User: How can a helical minibinder cover exposed hydrophobic side chains while also suiting the acidic and basic groups around them? That is the problem at this site on the eukaryotic AP complex subunit sigma.

Target: MIKAILIFNNHGKPRLSKFYQPYSEDTQQQIIRETFHLVSKRDENVCNFLEGGLLIGGSDNKLIYRHYATLYFVFCVDSSESELGILDLIQVFVETLDKCFENVCELDLIFHVDKVHNILAEMVMGGMVLETNMNEIVTQIDAQNKLEKSESPRQDR

Starting binder: PNFEERFARMLTRQVEVRLRVAMRRYPGVSEGEIRQVLLNIKAEFMATFADDFAELGGLSPADQAREMRAGRRIFRRAAIRRVAALARSQ

Folding the sequences together gives this model.
């Protein structure tokens, strides 16, 4: 199960946060800060969360991530998820963003965070992977874009 | 010139380019109204990046150029959408 999906820039500024667990806002902010600290330090021993980790098995949770130029894409998952499967899912997500934004960069995430959430919603629901086929994801996003254009009937340049 | 100044100059150039395009596309909309819409989009972008300018200025020249091209693309899309909405309301 995917517990959270986080995107950071190289300075730790969150560009997207999606939680599939009912964490409080304070806990979400703690997770965001701690996750960046862990992935940016590159310590040899870390897929841990502090709260409940020693008592409830927080060591069951893994941080699986990829670094793309100025952005960290981080998935927090439990032990039921394959590490290679999640790495492939991150790759599909980034390739889908690249296709939808024509070479995605940090500015695209800042100004179009709602579109990024829509793309993510085609791939993951309630922490469960729904779709991994990029062509199907792009088809659904293109259909949504056409609907928005039909509500603005003037053809653009 | 720092990244903020370069970004502001790029957005200013985009205002002038998009003004000429919009006036040709939508001759019934006044130049003043189109220009005001474009200047509001520029101000929005400058405010959005205010906290980030030091970080973006620390990137390599190639990465800065990539961010500037992306900003131009995003500005173009926002400008087309908002000017079209203005024309529809006229």
């Amino acid at each position: 199960m995917i517990k959270a999906i986080l995107i950071f820039n190289n300075h730790g500024k969150p560009r997207l946060s999606k939680f599939y667990q009912p964490y409080s806002e304070d806990t979400q902010q703690q997770i965001i800060r701690e996750t960046f600290h862990l992935v940016s330090k590159r310590d040899e021993n870390v897929c841990n969360f502090l709260e409940g980790g020693l008592l409830i098995g927080g060591s069951d949770n893994k941080l699986i991530y990829r670094h793309y130029a100025t952005l960290y894409f981080v998935f927090c998952v439990d032990s039921s998820e394959s590490e290679l499967g999640i790495l492939d899912l991150i790759q599909v997500f980034v390739e889908t963003l690249d296709k939808c934004f024509e070479n995605v960069c940090e500015l695209d995430l800042i100004f179009h965070v709602d579109k990024v959430h829509n793309i993510l919603a085609e791939m993951v629901m309630g922490g469960m992977v729904l779709e991994t086929n990029m062509n199907e994801i792009v088809t659904q996003i293109d259909a949504q874009n056409k609907l928005e254009k039909s509500e603005s009937p003037r053809q653009d340049r | 010139p720092n990244f903020e100044e370069r970004f502001a100059r790029m957005l200013t150039r985009q205002v002038e380019v998009r003004l000429r395009v919009a006036m040709r596309r939508y001759p019934g909309v006044s130049e003043g109204e189109i220009r005001q819409v474009l200047l509001n989009i520029k101000a929005e972008f400058m405010a959005t990046f205010a906290d980030d300018f030091a970080e973006l200025g620390g990137l390599s020249p190639a990465d800065q150029a990539r961010e500037m091209r992306a900003g131009r693309r995003i500005f173009r899309r926002a400008a087309i959408r908002r000017v079209a909405a203005l024309a529809r309301s006229q």

Reply: We can weigh each change to the binder against the current lead, the best design so far. All structures and binding effects here are computed rather than measured, and may be mistaken.

User: What does phenylalanine 45 to methionine do?

Reply: Phe45, on the binder's second helix, rests against target Phe111. The change is predicted to destabilize the complex. No reliable pose emerges, so a cost from losing aromatic contact in this design is only a guess.

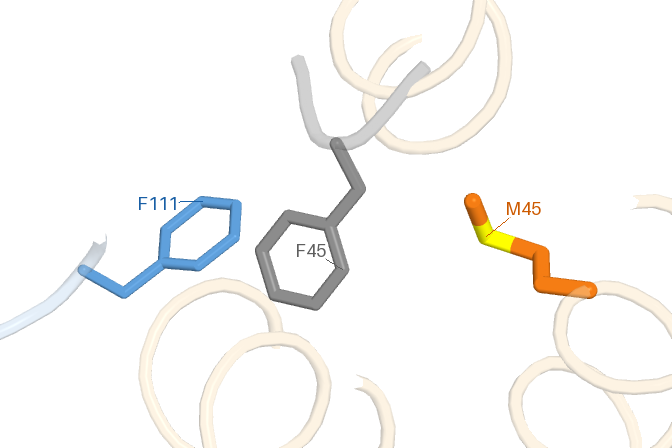
Phenylalanine 45 to methionine near target Phe111, overlaid on the earlier pose, with the old side chain gray, the new one orange and target residues blue. Throughout, dashed lines are the polar contacts of just the one model drawn; a bond that most other predictions lack is treated as absent in the text.

User: And glutamate 67 to tyrosine?

Reply: Glu67, on the third helix, lies against target Cys105, Glu106 and Leu107, close to Glu106's negative charge. Tyrosine is predicted to destabilize the complex. The binder's placement becomes uncertain; perhaps the ring is too bulky.

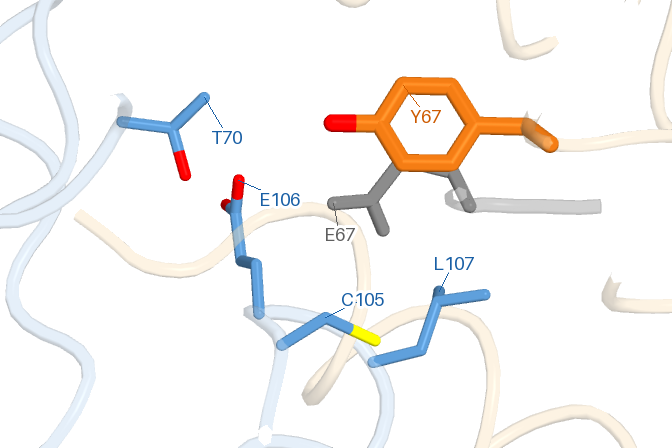
Glutamate 67 to tyrosine on the earlier pose, with target Thr70, Cys105, Glu106 and Leu107.

User: What about alanine 70 to leucine?

Reply: Ala70, on the third helix, grazes target Cys105 and Leu107. The prediction is a destabilized complex, with no dependable arrangement. There may be little room for a branched side chain.

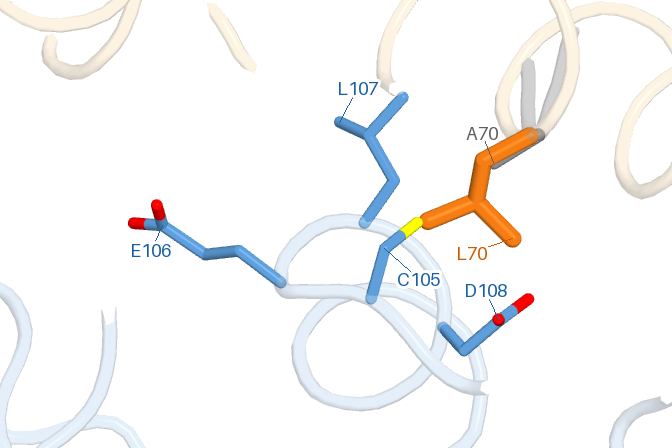
Alanine 70 to leucine on the earlier pose, with target Cys105 through Asp108.

User: And alanine 70 to tryptophan?

Reply: Replacing the same methyl group beside target Cys105 and Leu107 is again predicted to destabilize the complex. The pose is unresolved, but both results suggest a size limit.

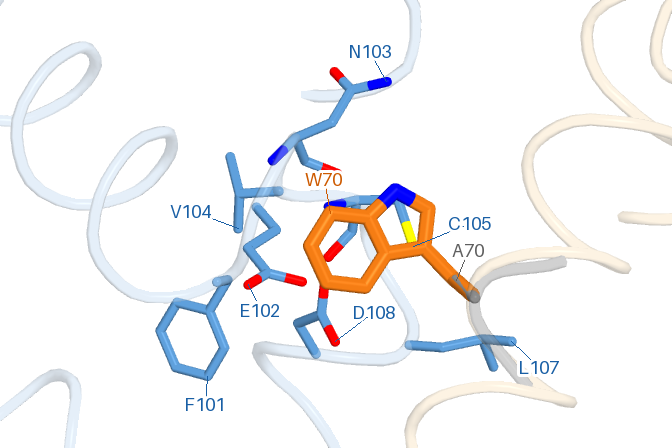
Alanine 70 to tryptophan on the earlier pose, with target Phe101 through Cys105, Leu107 and Asp108.

User: How does tyrosine 26 to histidine fare?

Reply: Tyr26, in a binder loop, brushes target Gln155 and Asp156. This step is predicted to stabilize the complex greatly, and it becomes the current lead. His26 has no consistent target partner, so contacts do not explain the gain.

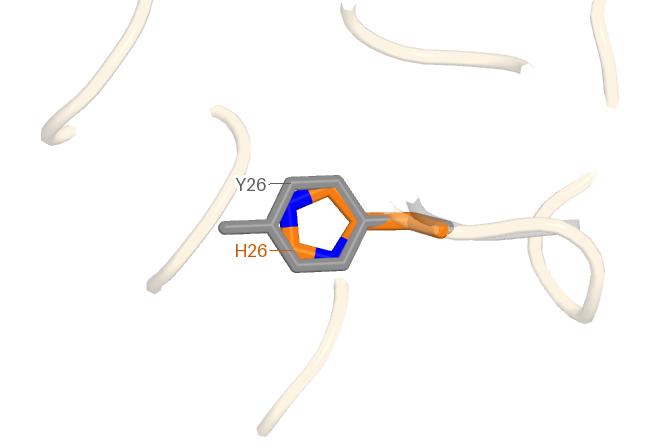
Tyrosine 26 to histidine, with the old binder overlaid on the new pose and no target residue near enough to draw.

User: What about leucine 56 to phenylalanine?

Reply: Leu56, on the second helix, lightly meets target Glu106 and Leu107. Phenylalanine is predicted to destabilize the complex. It presses against both and reaches target Ile110, so its shape may fit poorly despite the added contact.

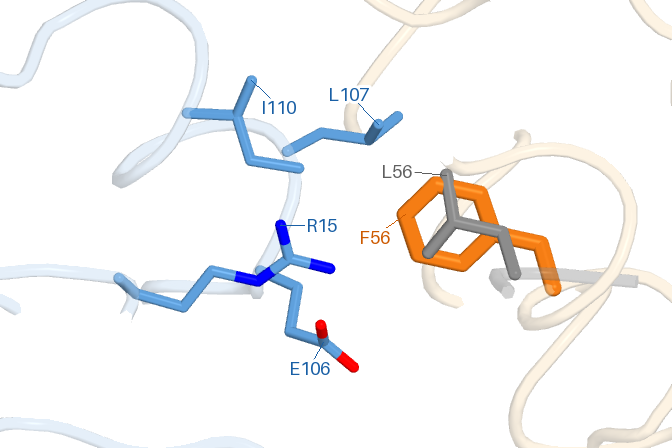
Leucine 56 to phenylalanine, with target Arg15, Glu106, Leu107 and Ile110.

User: And glycine 58 to asparagine?

Reply: Gly58, on the second helix, makes no lasting target contact. Predicted stability is essentially unchanged, so glycine stays. Asn58 finds no partner either. Elsewhere, binder Thr48 leaves target Phe111 and binder Glu55 moves away from the like-charged target Glu106.

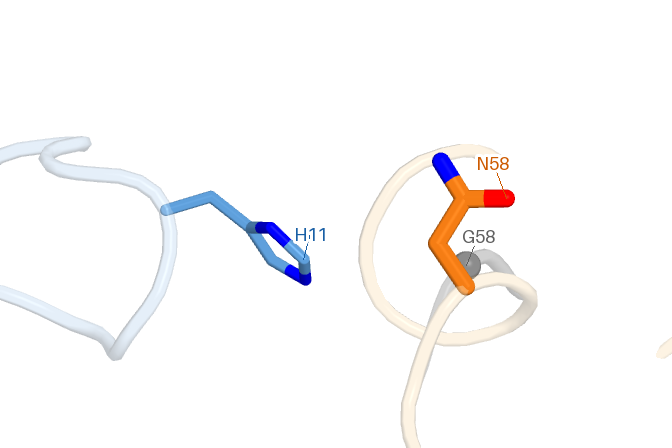
Glycine 58 to asparagine, with target His11.

User: What about glycine 58 to glutamate?

Reply: At the same unengaged position, this change is predicted to stabilize the complex, and it joins His26 in the current lead. Glu58 hydrogen-bonds to target His11. Binder Thr48 and Glu55 shift as they do with asparagine, which points to the new bond or charge as the likely benefit.

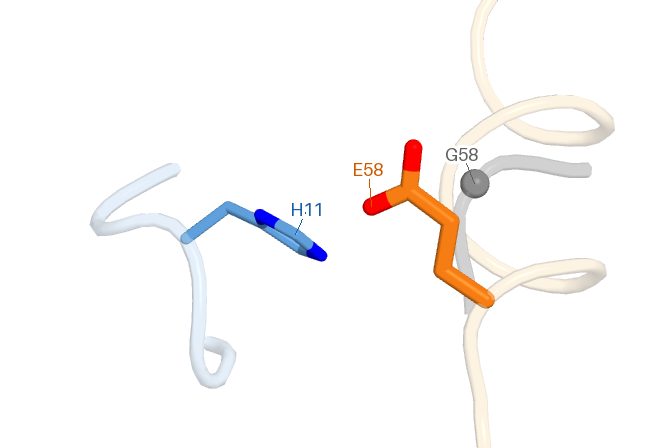
Glycine 58 to glutamate, with target His11.

User: What does phenylalanine 45 to methionine do in this background?

Reply: Phe45 still rests on target Phe111. Here methionine is predicted to stabilize the complex, and it is carried forward. Met45 keeps that contact, and binder Glu44 and Thr48 now meet the ring too, although binder Glu55 again nears target Glu106. A flexible side chain may let the helix settle closer. Given the opposite result earlier, the benefit apparently depends on His26, Glu58 or both.

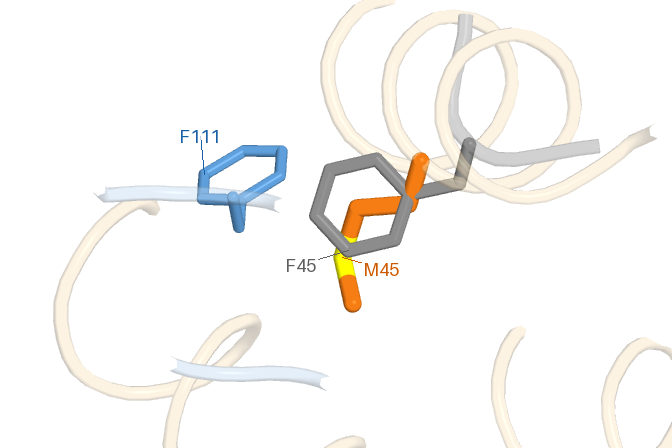
Phenylalanine 45 to methionine, with target Phe111.

User: How about glutamate 67 to tryptophan?

Reply: In the current lead, Glu67 lies along target Cys105 through Leu107 and hydrogen-bonds to the backbone of Glu106 and Leu107. Tryptophan is predicted to destabilize the complex severely. No trustworthy pose results; like tyrosine, it probably cannot replace a carboxylate that accepts backbone hydrogen bonds.

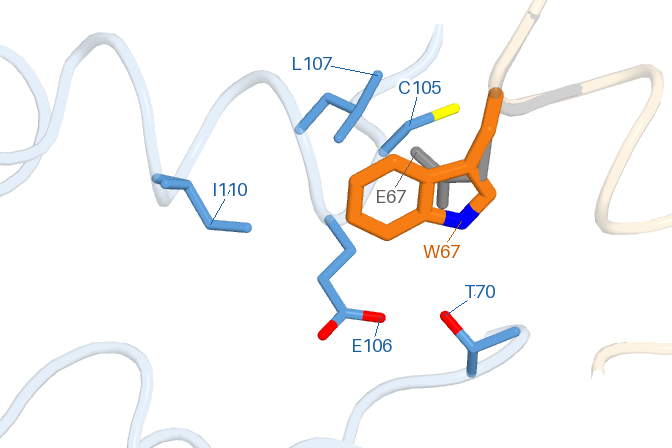
Glutamate 67 to tryptophan on the earlier pose, with target Thr70, Cys105 through Leu107, and Ile110.

User: And leucine 56 to alanine?

Reply: Leu56 now sits against target Leu107. A large destabilization is predicted, with no clear placement for the binder. Alanine presumably gives up hydrophobic contact, and together with phenylalanine it suggests that leucine's size and shape matter.

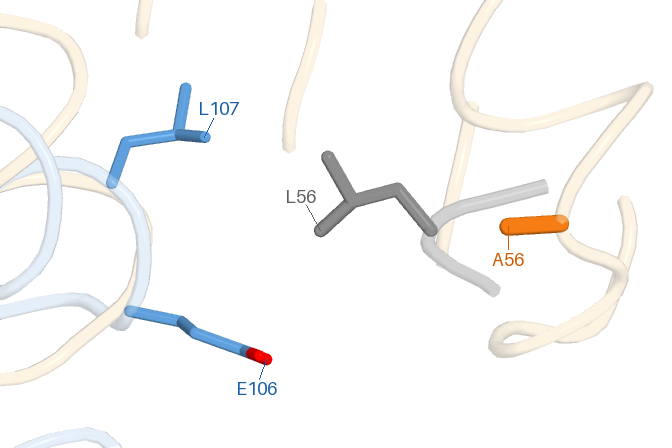
Leucine 56 to alanine on the earlier pose, with target Glu106 and Leu107.

User: What about arginine 73 to tryptophan?

Reply: Arg73, on the third helix, contacts target Phe101 and Glu102, hydrogen-bonds to the Phe101 backbone and forms a salt bridge with Asp108. This step is predicted to destabilize the complex. Trp73 only skims target Glu102. Binder Ile74 also loses target Asp108, and binder Arg76 and Arg77 lose contacts with Glu102, so Arg73 seems to support a wider polar network.

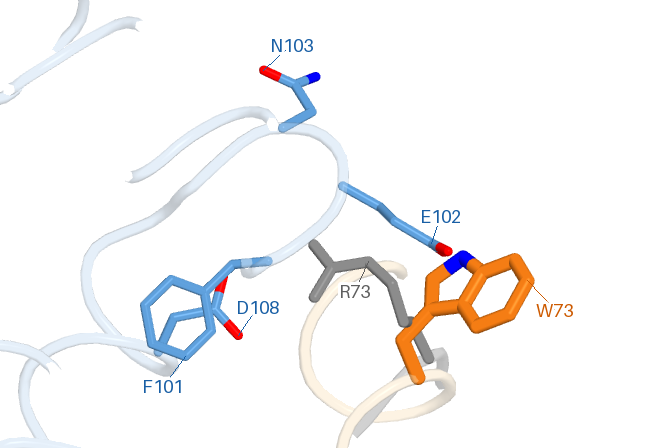
Arginine 73 to tryptophan, with target Phe101, Glu102, Asn103 and Asp108.

User: And glutamate 67 to arginine?

Reply: Glu67 holds the backbone of target Glu106 and Leu107 despite the nearby negative charge. Arginine is predicted to destabilize the complex greatly. It gains a salt bridge to target Glu106 and a hydrogen bond to target Thr70, but the backbone bonds disappear. Binder Asp52, Asp63 and Arg66 also lose packing, while Arg77 gains some. Backbone recognition probably outweighs charge pairing here.

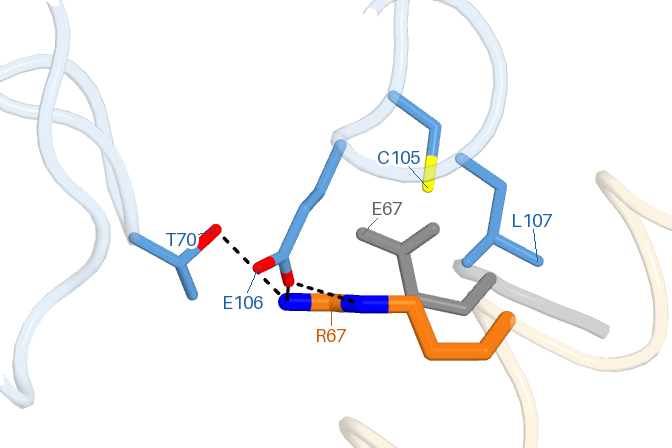
Glutamate 67 to arginine, with target Thr70, Cys105, Glu106 and Leu107.

User: How does leucine 59 to methionine fare?

Reply: Leu59, in a binder loop, just reaches target Thr70. Predicted stability stays about level, and leucine remains. Met59 meets Thr70 more fully, but that contact seems to add little.

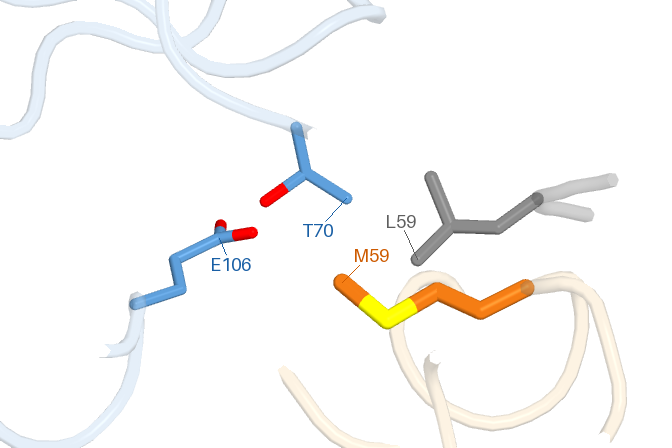
Leucine 59 to methionine, with target Thr70 and Glu106.

User: What about threonine 48 to alanine?

Reply: Thr48, on the second helix, touches target Phe111. The change is predicted to be roughly neutral and is not kept. Ala48 still reaches the ring, while binder Glu44 loses it, suggesting that threonine's hydroxyl is dispensable.

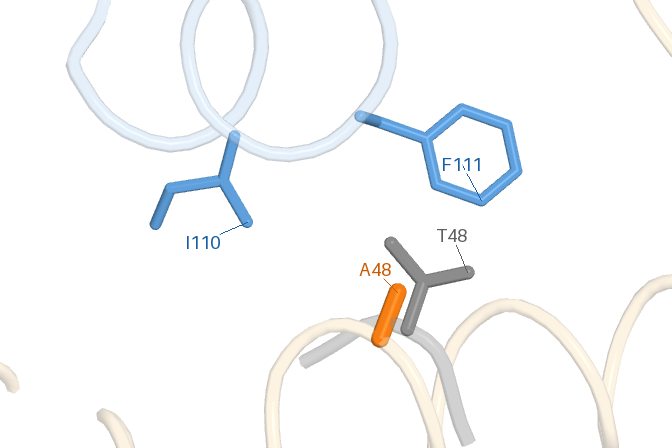
Threonine 48 to alanine, with target Ile110 and Phe111.

User: And glycine 71 to leucine?

Reply: Gly71, on the third helix, makes glancing contact with target Leu107. Leucine is predicted to destabilize the complex sharply. No convincing pose remains, plausibly because the added side chain blocks the helix's close approach.

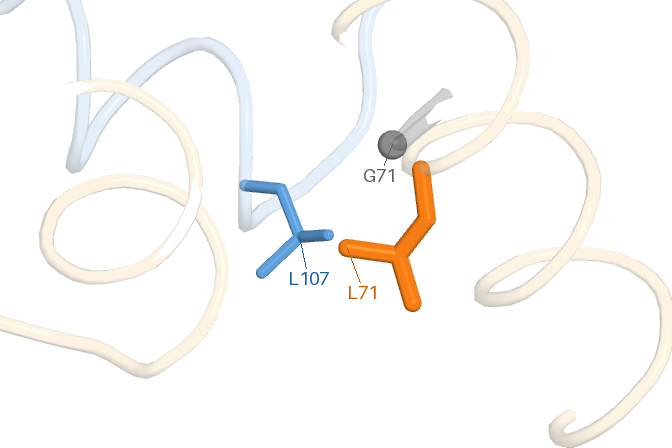
Glycine 71 to leucine on the earlier pose, with target Leu107.

User: Which design is best overall?

Reply: It combines tyrosine 26 to histidine, glycine 58 to glutamate and phenylalanine 45 to methionine. Its complex is predicted to be far more stable than the starting one.

Final binder: PNFEERFARMLTRQVEVRLRVAMRRHPGVSEGEIRQVLLNIKAEMMATFADDFAELGELSPADQAREMRAGRRIFRRAAIRRVAALARSQ

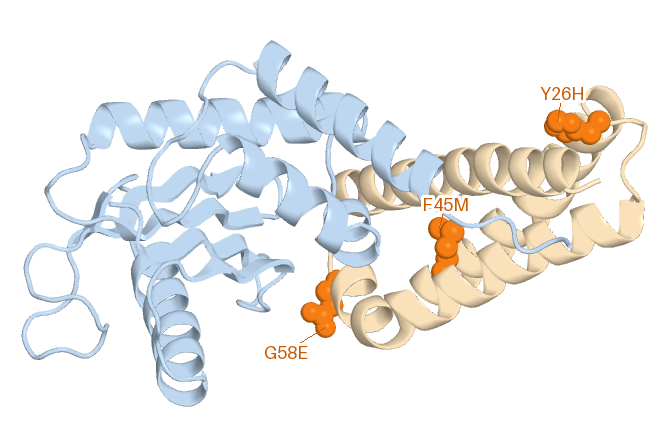
The whole final complex, with the target pale blue, the binder pale orange and side chains that differ from the start as orange spheres.

User: What does this target want from a binder?

Reply: The predictions favor hydrophobic cover over target Leu107, Ile110 and Phe111, supplied by binder Phe7, Met45, Phe49, Leu56 and Ile74. Position 56 prefers leucine to both alanine and phenylalanine, while methionine at 45 helps only in the background containing His26 and Glu58.

Around that patch, they favor well-placed polar groups: binder Glu67 on the target backbone at Glu106 and Leu107, and binder Arg73 linking target Phe101 and Asp108. Binder Asp52 pairs with target Lys13 and Arg15, and binder Arg76 and Arg77 with target Glu102, though no step changes those binder residues. Histidine is favored at binder position 26 for unclear reasons. Glutamate is favored at 58, although its bond to target His11 is not among the final model's contacts.

The predictions argue against bulk at binder Ala70 and Gly71, aromatic or positive side chains at 67, and tryptophan at 73.